The binder in this study covers a surface of strands and loops on a HIRAN domain-containing protein from Cytophagales. The patch mixes aromatic and aliphatic side chains with an acidic loop and a few basic residues, and it is bordered by the target's N-terminal segment.

Target sequence: MAKIIKIPSAFVYESKVVGVSHANADGTSRQEIIRREVAEDDPLFLELEPENEFDPNAVKVLSRERNQIGYLKTELAEQVRSALINQTTIYTRALWVNGEKMLGVGIRIELVS

The starting design is a helical minibinder of 90 residues: QKKLSLTEEKQLKKFLIYQFLDFYDKMQELLKKKKEGDPDYKKLAKKIKKRTERFLKFVKKVAEDSDDPEIKELYENFKEEIEEFFKKLQ

A model of the two together, with the target as the first chain:
Amino acid sequence: MAKIIKIPSAFVYESKVVGVSHANADGTSRQEIIRREVAEDDPLFLELEPENEFDPNAVKVLSRERNQIGYLKTELAEQVRSALINQTTIYTRALWVNGEKMLGVGIRIELVS
Amino acid sequence: QKKLSLTEEKQLKKFLIYQFLDFYDKMQELLKKKKEGDPDYKKLAKKIKKRTERFLKFVKKVAEDSDDPEIKELYENFKEEIEEFFKKLQ
């Protein structure tokens, strides 16, 4: 295979996923999803939540299986929202998973153009 | 399981390529540490091998759920590159 050259990232963000302790609308536990489906370096996905009556800029964070584990912090969601709308390439992965009873998830987001 | 739109499949293909390139960089760093005799080399190699295996499992599932021959080709190419890397590393 020919050598693969990495595409440089334009912007990089590192943050913590919020809302990880809540249940999803269908009753599923975000904590159980994290325990089952999220490990360091796993892919994560970002999804706009246009129906969110409380925060129209809300950005959901999804596991590799596309199950919601939480949200981006409001300020970060605002910074990446236009990239999501414009379908800019976004590379998102779990930066870390820490905790025993209550798991926390670090997230790294790279906007690649 | 879930059928993606054409736009979503395009973004997924780009995401898979970018994630593979990130692993490729990590594999190149591993070769450097081996050459330098870094004492952490074996621990790092085991860690990266496990992570690339998780990645390939994910891509395989995506390829099995997709009708897109390009996604299936990506899986086979990533698998070959990663497996050849660790085969030669030993």

All structures here are computed, and each verdict on binding comes from assessing those models, not from an experiment. Every mutation is in the binder, and each mutant is built on, and compared with, the best design so far. At the outset, the prediction cannot place the binder on the target with confidence.

## Mutant 1: Q19T

Q19T puts a shorter, branched polar residue into helix 1. With the starting placement uncertain, Q19 has no contacts that can be trusted. The mutant is expected to be a weaker binder. Its placement is just as uncertain, so contacts cannot explain the decline, and the starting design stays.

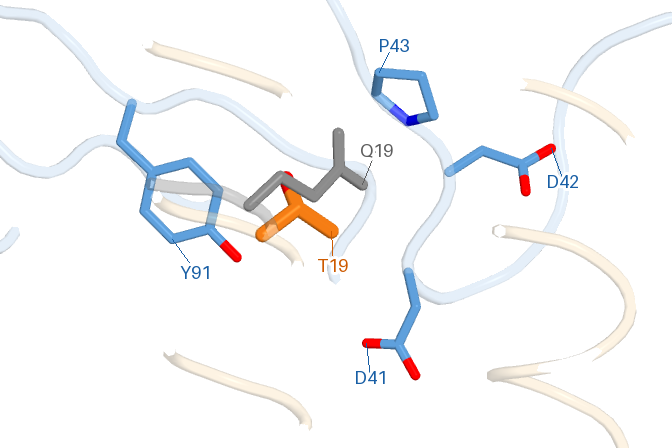
Q19T near target D41, D42, P43 and Y91, with the old side chain in gray, the new one in orange and target residues in blue. Here and below, any dashes link polar atoms that lie close in one sampled model; the text goes by what most predictions agree on, which may be fewer bonds.

## Mutant 2: Q11N

Q11N shortens another helix 1 glutamine, also without reliable contacts, by one methylene. Predicted affinity rises, and the mutation is kept. The binder now takes a defined position, with N11 lying against target T89 and hydrogen bonding to it and to the backbone of target Q87. The shorter amide may suit the distance to this loop and help locate the helix.

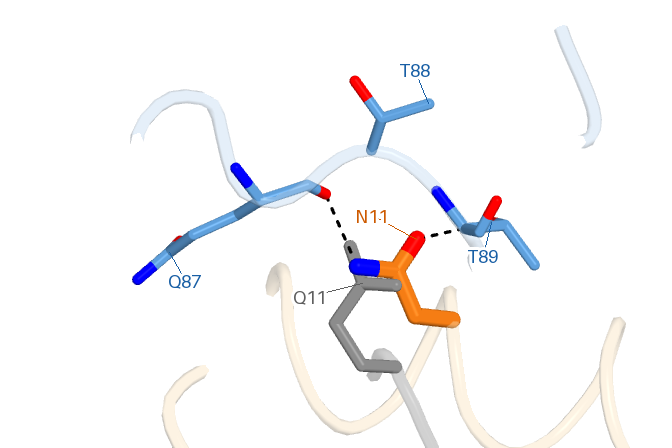
Q11N with target Q87, T88 and T89.

## Mutant 3: D22H

D22, in helix 1, forms salt bridges with target K6 and R93 and rests against target Y91 with a hydrogen bond, but it also sits near the like charge of target E110. D22H replaces its carboxylate with an imidazole.

The result is expected to be a much stronger binder and is carried forward. H22 lies against target D41 and R93 and hydrogen bonds to D41. Meanwhile, binder Q19 gains a hydrogen bond to target Y91, and binder D25 pairs with target K6. A largely neutral ring that can donate and accept hydrogen bonds probably suits this mixture of charges, relieving repulsion while neighbours take over the aspartate's former partners.

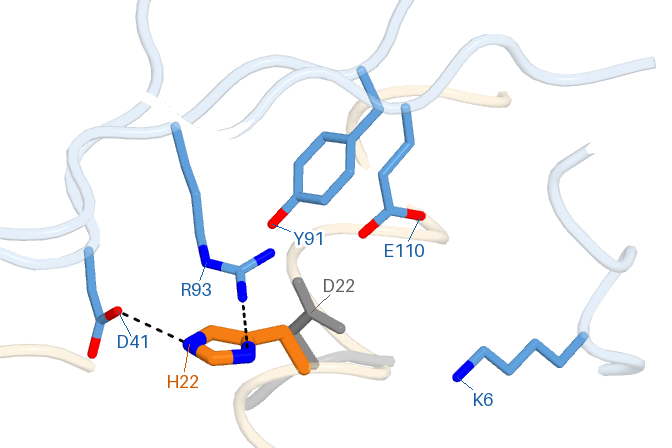
D22H with target K6, D41, Y91, R93 and E110.

## Mutant 4: E81V

In helix 3, E81 only grazes target M1. E81V makes this position hydrophobic, and predicted affinity falls sharply. V81 does settle against target M1, but binder F78 loses its own contact there, and binder N11 loses a hydrogen bond to the backbone of target T89. These small shifts hardly explain so large a fall; valine's poor helix propensity may contribute.

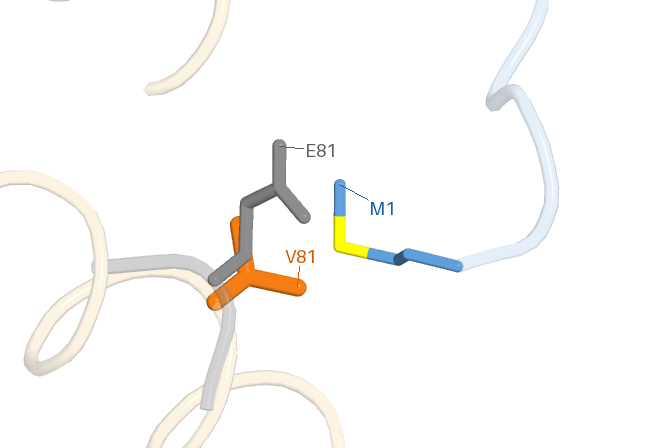
E81V beside target M1.

## Mutant 5: Q19T

Q19T is now made in the design carrying N11 and H22. Here Q19 hydrogen bonds to the backbone of target D41 and to target Y91, against which it also rests. A much weaker binder is expected, and the model no longer settles on a reliable placement. Threonine is probably too short to link the acidic loop to the strand bearing Y91.

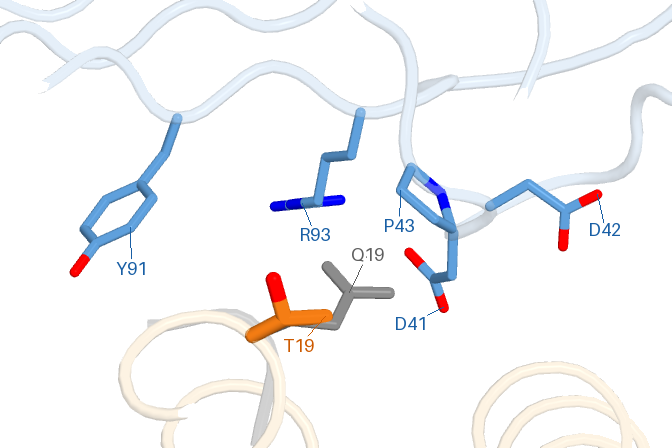
Q19T amid target D41, D42, P43, Y91 and R93.

## Mutant 6: R51Q

R51 reaches from helix 2 to lie along target E40 and D41, forming salt bridges with them. R51Q removes its charge. Predicted affinity is essentially unchanged, and the mutation is not kept. Q51 only skims the acidic pair, but binder K47 picks up a salt bridge to target E40, which may cover the loss.

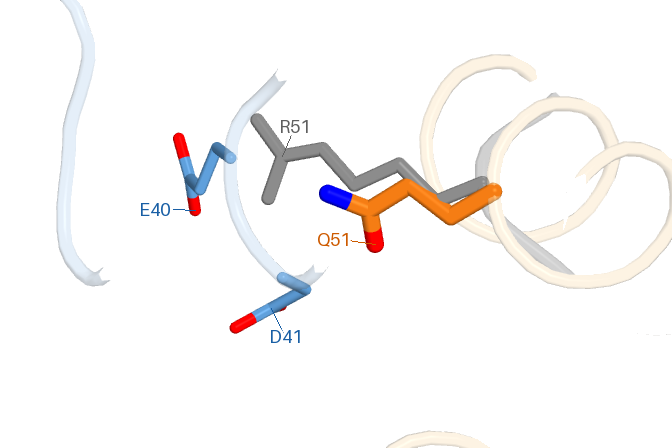
R51Q with target E40 and D41.

## Mutant 7: Y18K

Y18, in helix 1, lies against target I7, Y91 and V112 and hydrogen bonds to the backbone of I7. Y18K exchanges the aromatic ring for a flexible, positively charged chain.

This mutant is expected to be a stronger binder and becomes the best design so far. K18 preserves those contacts and adds a hydrogen bond to target S9 and a salt bridge to target E110, while binder I17 comes to touch target I7. Lysine seems to do double duty, its methylenes covering the hydrophobic surface and its amine meeting polar partners.

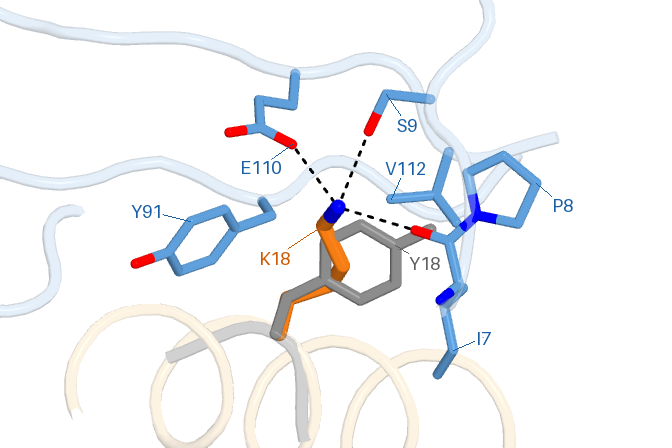
Y18K with target I7, P8, S9, Y91, E110 and V112.

## Mutant 8: Q19T

With K18 next door, Q19T again replaces the glutamine that hydrogen bonds to target Y91 and the backbone of target D41. Predicted affinity drops steeply. The binder keeps a defined position this time, but T19 merely rests on Y91 without those hydrogen bonds, and binder K18 slips off target I7 and V112. Shortening this side chain appears to loosen its neighbour too.

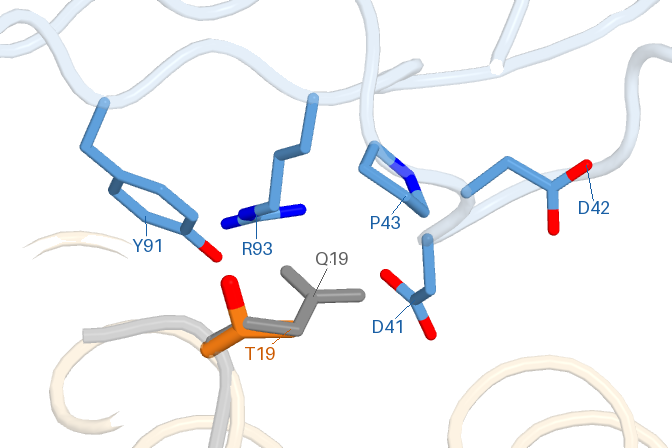
Q19T in the K18 design, with target D41, D42, P43, Y91 and R93.

## Mutant 9: Q19N

Q19N retains the amide that links target D41 and Y91, on a chain one methylene shorter. The mutant is expected to be a far weaker binder. N19 touches Y91 but makes neither hydrogen bond, and binder H22 loses a hydrogen bond to target R93. Together with the threonine results, this suggests that polarity is not enough and that the position needs glutamine's reach.

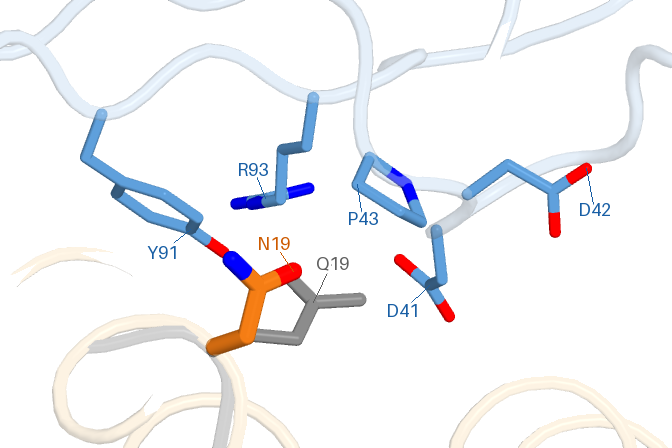
Q19N with target D41, D42, P43, Y91 and R93.

## Mutant 10: K14I

K14 in helix 1 leans on target T89, and K14I substitutes a branched hydrocarbon. Predicted affinity holds level, so lysine stays. I14 touches target V112 as well as T89, while binder N11 loses its hydrogen bond to the T89 backbone. The changes may offset each other, and the charge at position 14 seems dispensable.

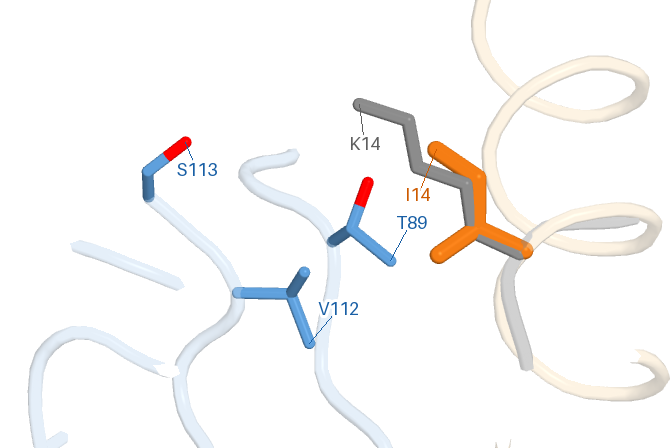
K14I with target T89, V112 and S113.

## Mutant 11: F15I

The ring of F15, in helix 1, nestles among target P43, F45, Y91 and T92. F15I offers a smaller, aliphatic side chain. The mutant is expected to bind about as well and is set aside. I15 shifts its contacts to target I90 and Y91, and binder K26 gains a salt bridge to target D41. The site apparently accepts more than one nonpolar shape.

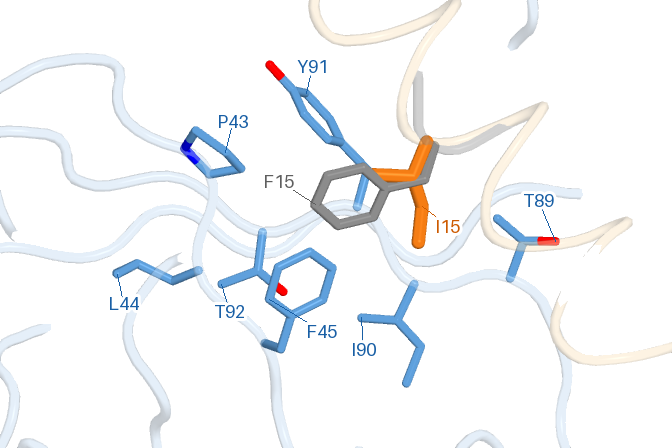
F15I with target P43, L44, F45, T89, I90, Y91 and T92.

## Mutant 12: K10N

K10N alters a helix 1 residue that has no lasting contact with the target. There is no real change in predicted affinity, and K10 is retained. N10 also stays clear of the target, which is the likely reason. Binder L21 loses contact with target I4 at no evident cost.

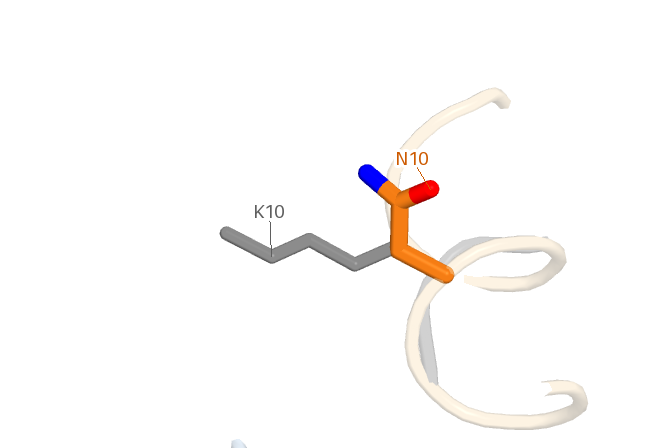
K10N, with no target residue near enough to draw.

## Mutant 13: E76K

E76K reverses a charge in helix 3, where E76 makes no consistent contact with the target. Predicted affinity stays about the same, and the mutation is left behind. K76 finds no partner on the target either and is probably too remote to matter, although binder Y24 drifts off target I4.

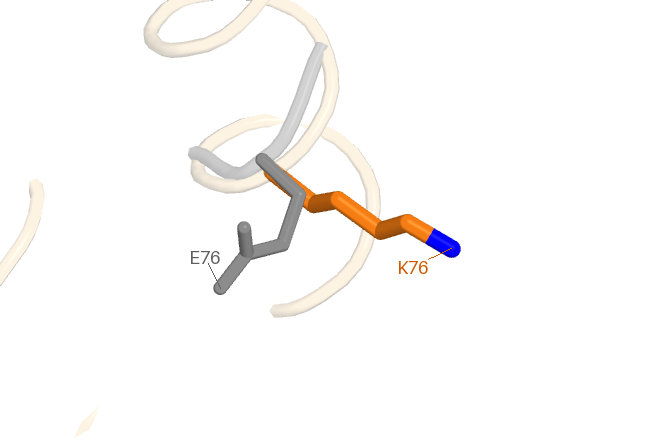
E76K, with no target residue within drawing range.

## Mutant 14: F15Y

F15Y adds a hydroxyl to the ring that sits among target P43, F45, Y91 and T92. Predicted affinity falls a long way. Y15 keeps most of the ring's contacts and even hydrogen bonds to the backbones of target L44 and T92. However, binder H22 loses its hydrogen bond to target R93, and binder F58 parts from target R64.

Since the smaller isoleucine is tolerated, the trouble may be extra length or the cost of burying a polar group. New hydrogen bonds need not pay for either.

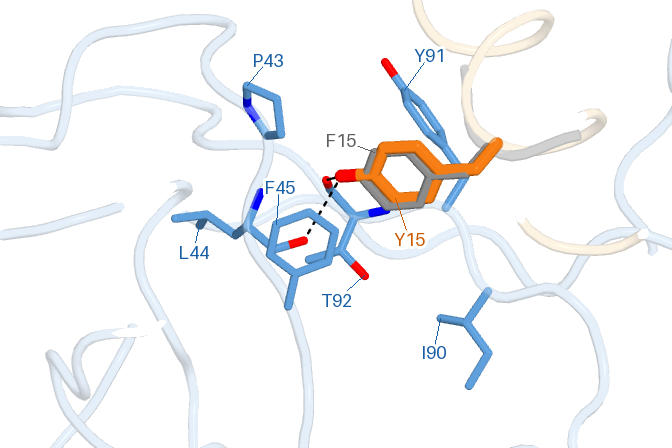
F15Y with target P43, L44, F45, I90, Y91 and T92.

## Mutant 15: F23L

F23, in helix 1, lies against target D41. F23L keeps the position hydrophobic but removes the ring. The mutant is expected to be a much weaker binder. L23 scarcely reaches D41, and binder H22 loses its hydrogen bond to target R93. The broad ring may be needed to brace the acidic loop and support the neighbouring histidine.

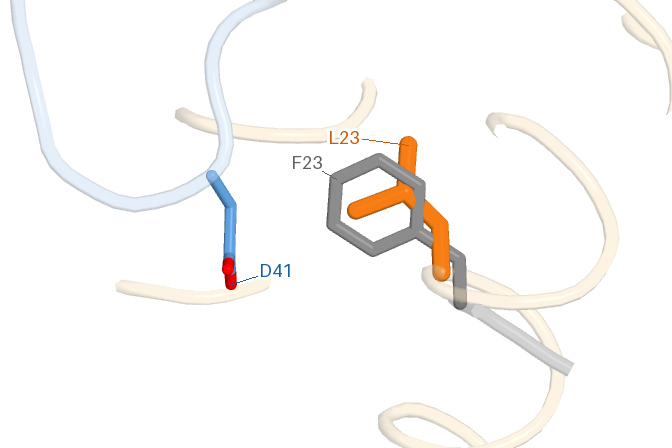
F23L beside target D41.

## Mutant 16: R54F

R54 in helix 2 rests against target D42 and forms a salt bridge with it, though the like charge of target R64 is close. R54F substitutes an uncharged ring, and predicted affinity falls heavily. F54 makes only glancing contact with D42. The salt bridge probably outweighs any repulsion from R64, and, unlike the case of R51Q, no other binder residue gains a contact to compensate.

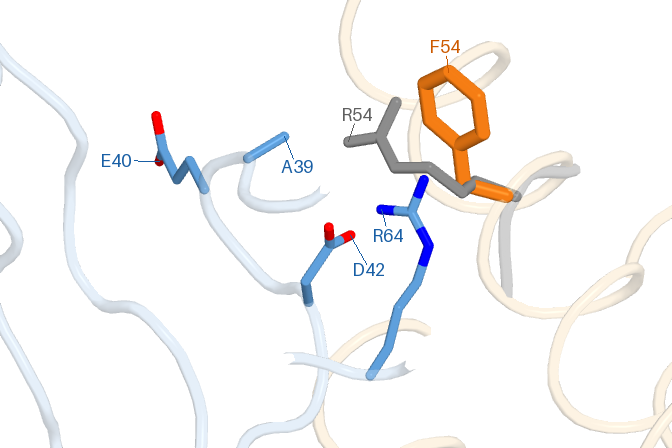
R54F with target A39, E40, D42 and R64.

## Mutant 17: L21F

L21, in helix 1, touches target I4, and L21F enlarges it. Predicted affinity is much the same, so leucine remains. F21 spreads across target I4, I5 and K6, and binder D25 regains a salt bridge to K6, while binder Y24 loses I4. Contacts with this N-terminal segment come and go among the mutants, so extending them may be worth little.

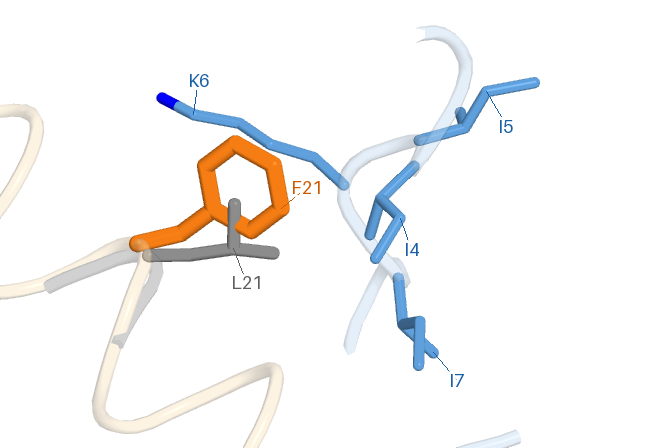
L21F with target I4, I5, K6 and I7.

## The resulting design

The best design overall carries Q11N, D22H and Y18K. It has a confidently modelled interface and is expected to be a much stronger binder than the start.

Final sequence: QKKLSLTEEKNLKKFLIKQFLHFYDKMQELLKKKKEGDPDYKKLAKKIKKRTERFLKFVKKVAEDSDDPEIKELYENFKEEIEEFFKKLQ

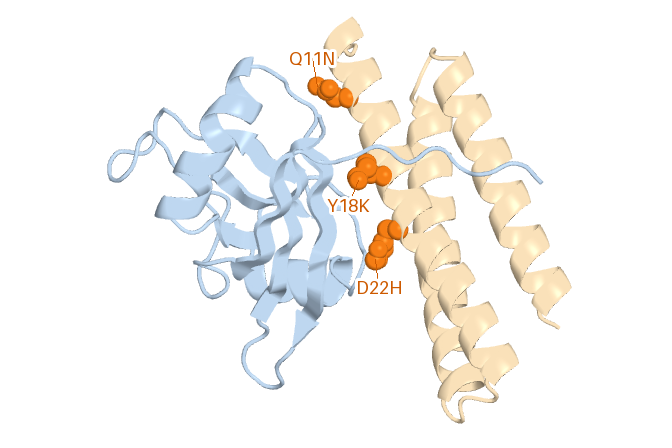
The final complex, with the target in pale blue, the binder in pale orange and side chains that differ from the start as orange spheres.

## What this target wants

The predictions favor a helix that presents side chains of well-matched length around target Y91. Binder position 19 calls for glutamine, spanning Y91 and the backbone of target D41. Position 22 prefers histidine to aspartate between target D41 and R93, and position 18 prefers lysine, which covers target I7 and V112 while reaching E110. Asparagine at position 11 engages the target loop at Q87 and T89.

Binder position 15 favors a nonpolar residue, either phenylalanine or isoleucine, and position 23 favors phenylalanine over leucine. From helix 2, an arginine at position 54 pairs with target D42. Binder positions 10, 14, 21, 51 and 76 tolerate the substitutions tried, without predicted gain.

The models argue against shortening binder Q19, adding a hydroxyl to F15, shrinking F23, replacing R54 with an aromatic ring or putting valine at position 81. Extra contacts alone are a poor guide: the predicted gains come from polar side chains whose reach and charge appear to fit their partners.